Our target was a DUF4241 domain-containing protein from Brachyspira.

Target sequence: MDKDFKQQFDKVKHLLVPSFDLDKPFRDKKFNDTELDILDIGEVNLSSGKIIACDPLAYMYDDQVSPFIQTVKPNKYKVSLLIIKDEERISIAKISFSDKEPKRYELAVTGEEDLSEVEEGEFFGYPVDAGMGCFCDYDAAKKYFEYENKLEEESGGDFDNRYDDLFSDLLEDNAKKNPKYQSEYGDWLNWNVPESDSNIVLFTSGYGDGYYPSYFAYDENDNICALYTIFIDLNDEEDEDSDDE

Starting nanobody, numbered sequentially along the chain: QVQLVESGGGLVQTGDSLRLSCAASGRTPLILSMGWFRQAPGKERELVAAILTYGDETYYADFAKGRFTISRDNAKNMLYLRMSSLKPEDTAVYYCAAGNRTRLITSPDDVKYWGQGTQVTVSS

A model of the two together, with the target as the first chain:
């Protein structure tokens, strides 16, 4: 870990916090007047404890992806999605590392961020250009690259892209098996990289393309207890029913 | 870790249009804002236009408003500057620029990555 980055981050991380208690809507299944539900979508195998979050279709390439500097004990951990019921959209994706209650939040960072002149409420995250995010282990991404290279070679040049040639059918099949809160095209997938114990957990990114932050939660003993990626800010002041009319 | 390569410069006449392109490569997820700067002989480098990579926010220098359009193709990691109604005073080296913040790059101090530049010459 870069000591200069860590020192800068410790100085400014209090400015880089979420706008609301990210765990509260998971406990309440409601936030303000928004009704919510939780989908459990299996586990992610964090075999190295180094976590990747990115757009798996547009940005998960060896030269484009970096793990978060925050690490967890290697293990398999539950992944859940917070659904906005009347829209049937994924607002938050969560990894649970323990059952402990979050006491504070910290922005998930790769160590590559420019922390100069950070302002309150600012965030860093990952870009989405193909409407999806994911969670996987750093080593799972490496296993995926090996697998994808094999597919490209075996196709004789017919492999065009990950969605059309691999994930679209897998997503559609998952939507048939688990239709709740999914379109016929699929909104999530827990996929094992063939011939490995590695998996990638994919999910649609709320309203689609954008730039989205992730936050670690820490319990009362200052241990990491969860990770959240925010696709829809439930505390969004773009709720215009009060002031603009 | 990020490299920016400009193209599309050249010699044109007053009143012509020209499109500049900038290809980004390397650690492209680090690019959160982009822009074009220019430097005429004997002058300091100045902003032409800037754009956030995500979101629709743009900014134009006064001389560029109404004549120049900045745009981006995120899928191709491309930045564009369409320049119309070109004047001799637009003659300069044009630089692609990028920043690693979700704030517009409006001065050279905001820029983290620079391209090598492409010459635009506008004759009478």
């Amino acid at each position: 870990m870069d000591k200069d980055f860590k020192q800068q981050f410790d100085k400014v991380k209090h400015l880089l916090v979420p706008s609301f208690d990210l765990d509260k809507p998971f406990r309440d299944k409601k936030f303000n007047d928004t009704e919510l539900d939780i989908l459990d979508i299996g586990e992610v195998n964090l075999s190295s404890g180094k976590i990747i979050a990115c757009d798996p279709l547009a940005y998960m390439y060896d030269d484009q992806v970096s793990p978060f500097i925050q690490t967890v004990k290697p293990n398999k951990y539950k992944v859940s999605l917070l659904i906005i019921k009347d829209e049937e959209r994924i607002s938050i994706a969560k990894i649970s590392f323990s059952d402990k209650e979050p006491k504070r939040y910290e922005l998930a960072v790769t160590g590559e961020e420019d922390l100069s002149e950070v302002e309150e409420g600012e965030f860093f995250g990952y870009p989405v250009d193909a409407g999806m995010g994911c969670f996987c282990d750093y080593d799972a991404a490496k296993k995926y690259f090996e697998y994808e290279n094999k597919l490209e070679e075996e196709s004789g040049g017919d492999f065009d892209n990950r969605y059309d040639d691999l994930f679209s059918d897998l997503l559609e099949d998952n939507a048939k098996k688990n239709p709740k809160y999914q379109s016929e095209y699929g909104d999530w997938l827990n996929w094992n990289v063939p011939e490995s114990d590695s998996n990638i957990v994919l999910f649609t990114s709320g309203y689609g393309d954008g730039y989205y932050p992730s936050y670690f939660a820490y319990d009362e003993n200052d241990n990491i207890c969860a990770l959240y990626t925010i696709f829809i800010d439930l505390n969004d002041e773009e709720d215009e029913d009060s002031d603009d009319e | 870790q990020v490299q920016l390569v400009e193209s599309g410069g050249g010699l044109v006449q007053t009143g012509d249009s020209l499109r500049l392109s900038c290809a980004a490569s390397g650690r492209t997820p680090l690019i959160l804002s982009m822009g074009w700067f220019r430097q005429a002989p004997g002058k300091e480098r100045e902003l032409v236009a800037a754009i956030l990579t995500y979101g629709d926010e743009t900014y134009y220098a006064d001389f560029a408003k109404g004549r120049f359009t900045i745009s981006r193709d995120n899928a191709k990691n491309m930045l564009y500057l369409r320049m119309s109604s070109l004047k001799p005073e637009d003659t300069a080296v044009y630089y692609c620029a990028a920043g690693n913040r979700t704030r517009l790059i409006t001065s050279p101090d905001d820029v983290k990555y620079w391209g090598q530049g492409t010459q635009v010459t506008v004759s009478s």

Every structure and binding effect here was predicted by a model, and none should be taken as an experimental result.

## Variant 1: R103H

We began in the binder's CDR3 with R103H, and predicted affinity fell. The arginine had formed salt bridges with target E117, E119 and E122 and hydrogen-bonded to the E117 backbone. Histidine only grazed E122, and binder T28 lost its backbone hydrogen bond to target Q64. A shorter, mostly uncharged side chain was probably a poor match for those clustered glutamates. The starting design remained the running best.

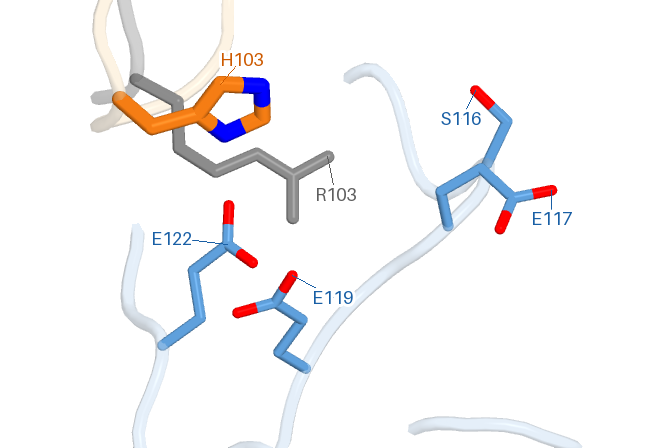
R103H beside target E117, E119 and E122, with the old side chain in gray, the new one in orange and target residues in blue. Here and below, any dashes link polar atoms that lie close in one sampled model; some don't hold up in repeat predictions, and the text doesn't count them.

## Variant 2: T102P

Next door, T102P was predicted to be beneficial. Threonine had rested against target Y211, whereas proline lay against E122 and F124. Binder R101 also rearranged, trading hydrogen bonds to the target backbone for salt bridges with D114 and E117 and a hydrogen bond to the S116 side chain. Proline restricts the backbone, so it may have held CDR3 in a shape suited to this acidic loop. Although binder T28 lost its backbone bond to target Q64, this variant became the running best.

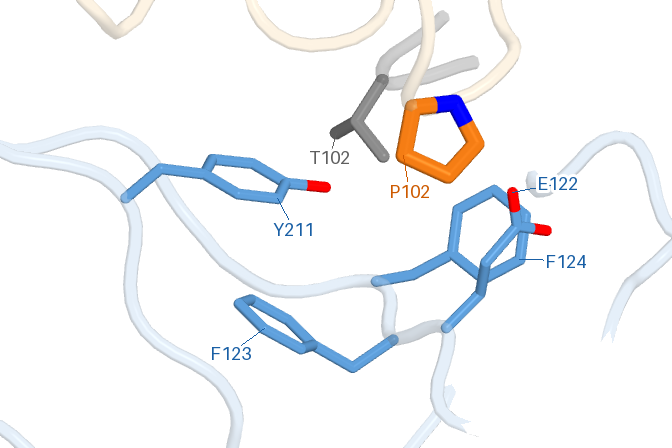
T102P with target E122, F124 and Y211.

## Variant 3: P29F

Over in CDR1, P29F was predicted to be neutral. Phenylalanine kept proline's packing against target Y59, Q64 and P127 and reached E112 as well. Simply touching more surface apparently offered little here, and the mutation was not kept.

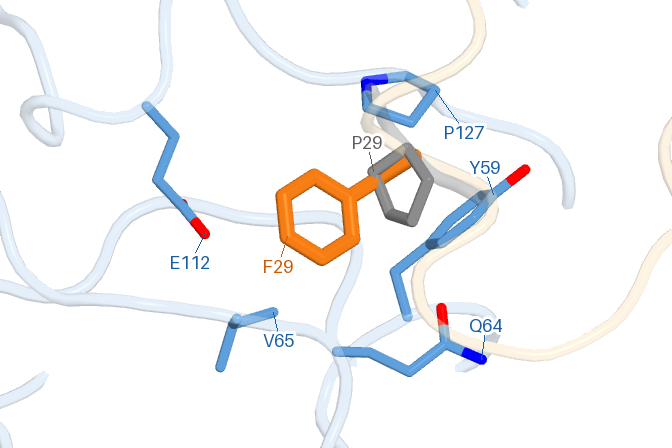
P29F among target Y59, Q64, E112 and P127.

## Variant 4: R103P

R103P scored about level with the running best. Arginine's salt bridge to target E122 and hydrogen bond to the E117 backbone disappeared, and proline found no lasting partner. However, the binder shifted: its L32, T53 and Y54 gained contacts with target P127, Y59 and D129, respectively, while some packing elsewhere was lost. Those gains may have offset the missing arginine. We carried on with T102P alone.

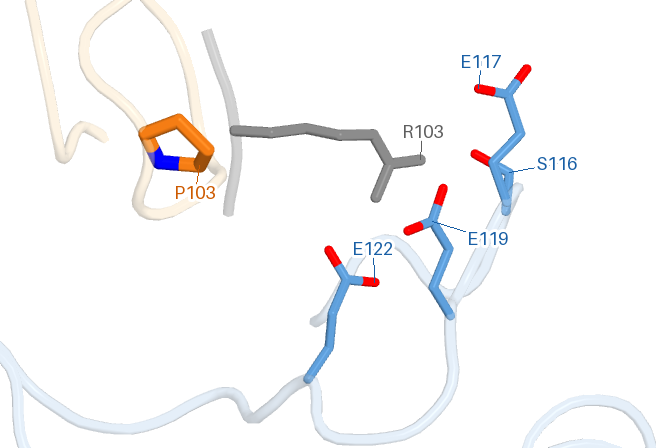
R103P near target E117, E119 and E122.

## Variant 5: Y54F

In CDR2, Y54F left predicted affinity essentially unchanged. Both rings sat against target P127 and Y211, suggesting that the aromatic ring did the work and the hydroxyl was dispensable in this background. The running best kept its tyrosine.

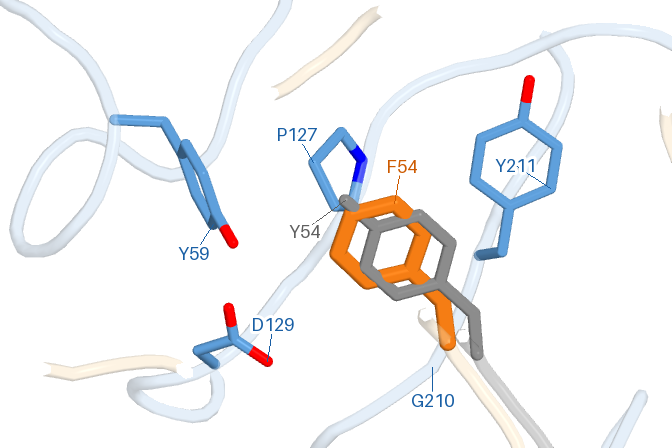
Y54F with target P127, D129 and Y211.

## Variant 6: P29I

Back in CDR1, P29I gave a predicted gain. Isoleucine preserved the packing against target Y59, Q64 and P127 and added a backbone hydrogen bond to Q64. Nearby, binder T28 regained its backbone bond to Q64, and binder R27 bonded to the backbone of target D63. Unlike proline, isoleucine has a backbone NH and more freedom to turn, which may have helped the loop settle. Binder D110 also came close to the like-charged target E117, but T102P/P29I became the running best.

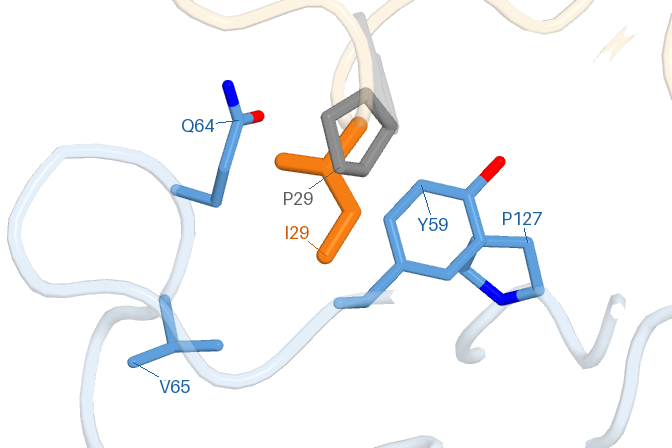
P29I among target Y59, Q64 and P127.

## Variant 7: P102S

With P102S, predicted affinity fell sharply. Proline had packed against target F124, while serine contacted Y211 instead. Binder R101 lost its salt bridges to target D114 and E117 and returned to bonding with the target backbone. This resembled the original threonine arrangement, supporting the idea that proline positioned its neighbor. Proline stayed.

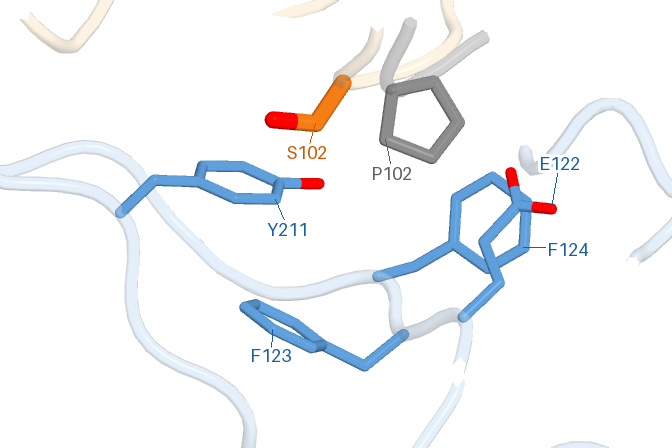
P102S beside target F124 and Y211.

## Variant 8: R27I

The CDR1 mutation R27I was predicted to be strongly deleterious. Arginine had packed against target Q64, hydrogen-bonded to S66 and the backbones of D63 and Q64, and formed a salt bridge with E112. Isoleucine merely brushed Q64. A hydrocarbon side chain cannot supply that polar network, which likely explained the loss. The running best was unchanged.

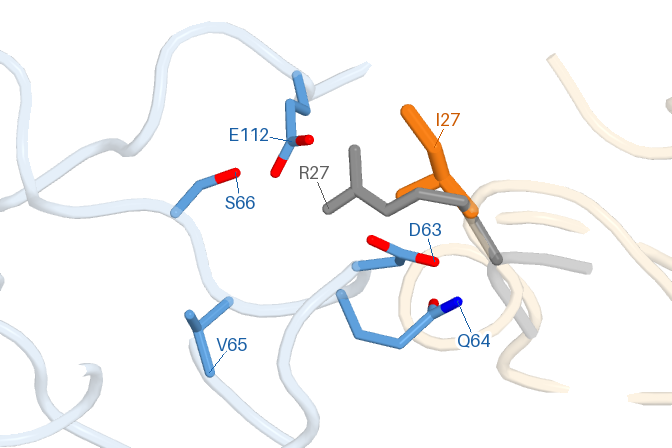
R27I with target D63, Q64, S66 and E112.

## Variant 9: R101D

R101D, a charge reversal in CDR3, scored below the running best. The salt bridges to target D114 and E117 and the hydrogen bond to S116 gave way to an aspartate sitting near D114. Attraction had presumably turned into repulsion, and new packing between binder R103 and target E122 did not appear to compensate. We kept arginine.

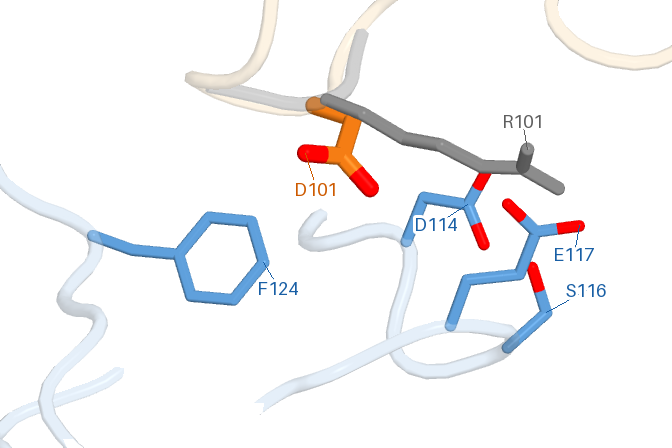
R101D near target D114, S116 and E117.

## Variant 10: I29W

The I29W variant was predicted to bind worse. Tryptophan still lay against target Y59, Q64 and P127, but the backbone hydrogen bonds from binder positions 26, 28 and 29 to Q64 disappeared, as did the bond from binder R27 to target D63. The bulky ring may have nudged CDR1 out of place. As with phenylalanine, extra size brought no predicted benefit, and isoleucine remained.

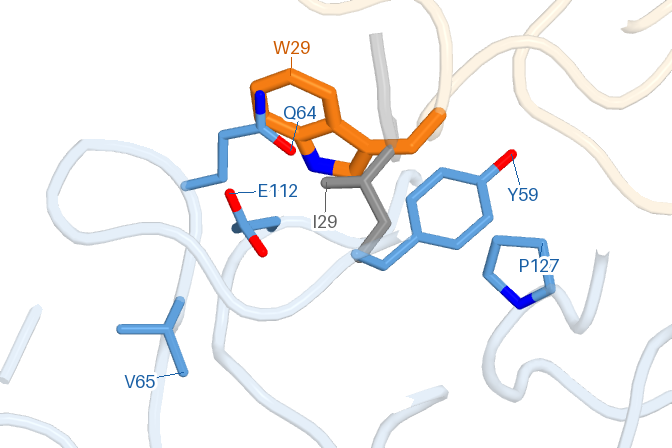
I29W among target Y59, Q64 and P127.

## Variant 11: R103A

Trimming a CDR3 side chain with R103A produced a predicted loss. Arginine had engaged target E117 and formed a salt bridge with E122, while alanine made no persistent contact. Binder R101 took over E122 but gave up its own salt bridges to D114 and E117. Unlike the proline variant, this one showed no repositioning of the binder, suggesting that in this pose a single arginine could not cover the acidic loop. R103 was retained.

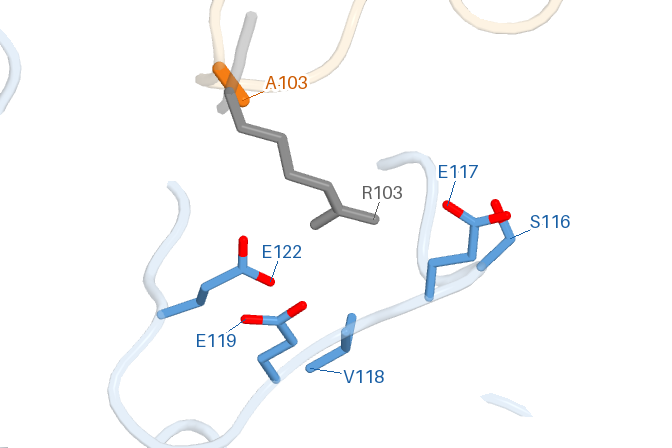
R103A beside target E117, E119 and E122.

## Variant 12: P102H

P102H was predicted to be deleterious. Like serine, histidine exchanged target F124 for Y211. Binder R101 again lost its salt bridge to target D114, and the binder's framework residue N74 lost a hydrogen bond to target D129. The recurring pattern again pointed to a role for proline in shaping CDR3, and the running best stood.

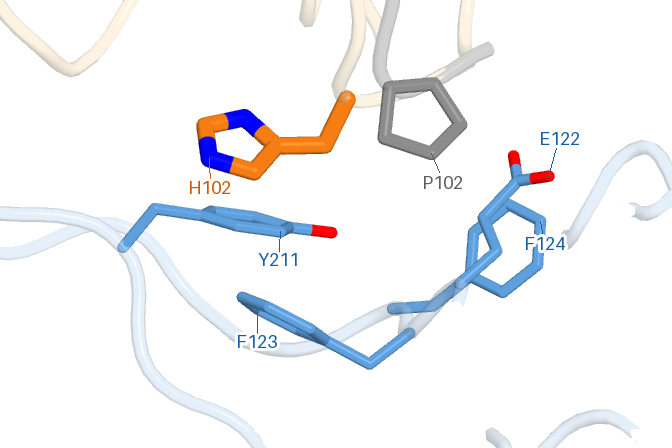
P102H with target F124 and Y211.

## Variant 13: N100T

N100T, also in CDR3, scored above the running best. Asparagine had only skimmed target D114 and F124, whereas threonine packed against D114 and hydrogen-bonded to it. Binder R101 and R103 gained packing against target E117 and E119, respectively. This closer fit apparently outweighed losses in CDR1, where G26 and T28 gave up backbone bonds to target Q64 and I29 left target Y59. T102P/P29I/N100T became the running best.

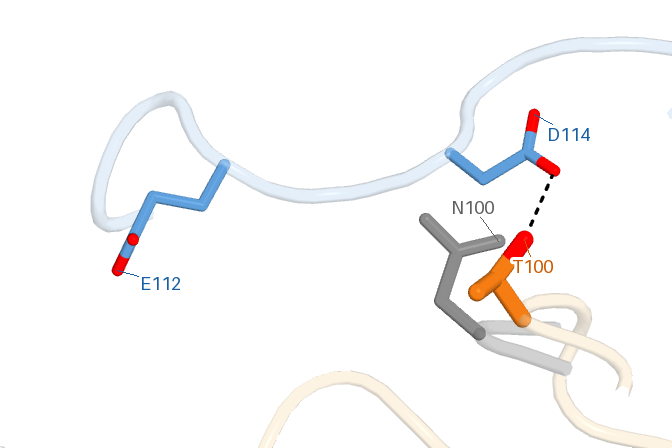
N100T near target E112 and D114.

## Variant 14: P102F

P102F brought a large predicted loss. Proline's contacts with target E122 and F124 were replaced by packing against F123 and Y211. The binder moved on the target, and its R101 lost a hydrogen bond to target S116. Hydrophobic bulk seemed no substitute for proline's geometry, and the mutation was dropped.

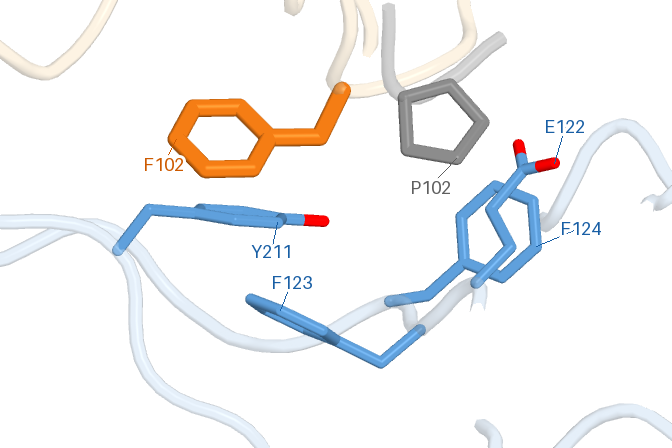
P102F among target E122, F123, F124 and Y211.

## Variant 15: R101N

The R101N variant scored far below the running best. Arginine had hydrogen-bonded to target S116 and formed a salt bridge with E117. The variant could not be placed reliably on the target, so there were no new contacts to interpret. Lost charge and reach were plausible causes, but only tentative ones. Arginine stayed.

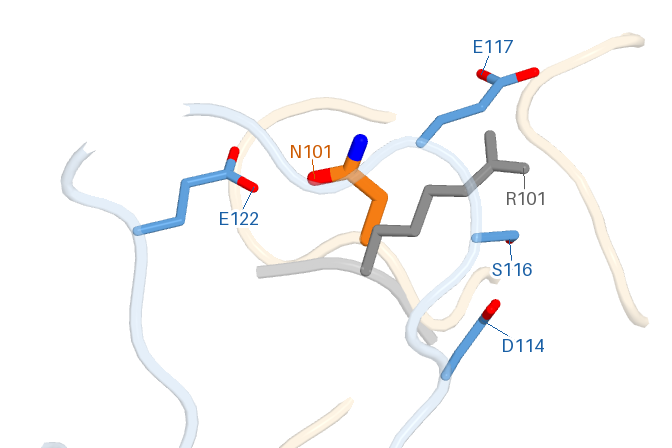
R101N laid onto the earlier design's pose, with target D114, S116, E117 and E122.

## The final design and its lessons

The best design overall carried P29I/N100T/T102P. It was predicted to bind far better than the starting nanobody, and its interface was modelled with confidence.

Final sequence: QVQLVESGGGLVQTGDSLRLSCAASGRTILILSMGWFRQAPGKERELVAAILTYGDETYYADFAKGRFTISRDNAKNMLYLRMSSLKPEDTAVYYCAAGTRPRLITSPDDVKYWGQGTQVTVSS

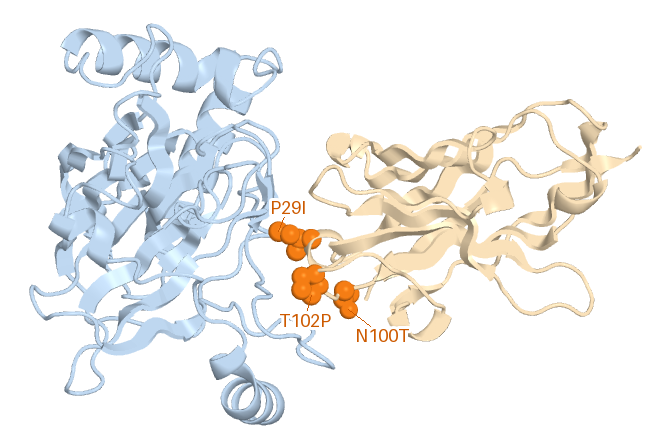
The whole final complex, with the target in pale blue, the binder in pale orange and the P29I/N100T/T102P side chains as orange spheres.

So what did this target want? Above all, the predictions favored long, positively charged side chains facing its acidic loops. Binder R27 engaged target D63, Q64, S66 and E112, while binder R101 and R103 covered the stretch from S116 to E122. Around those CDR3 arginines, the predictions favored threonine at position 100, bonding to target D114, and proline at 102, resting against target E122 and F124.

Hydrophobic packing completed the modelled interface. Isoleucine did best at binder position 29, against target P127, and either tyrosine or phenylalanine served at 54, against P127 and Y211. Binder L30 and L32 also made contact but were never varied.

The predictions argued against a hydrophobic replacement for R27, an acidic or short neutral residue at 101, tryptophan at 29, and giving up proline at 102. Removing R103 also carried a predicted cost, except with proline, where the binder shifted and only broke even.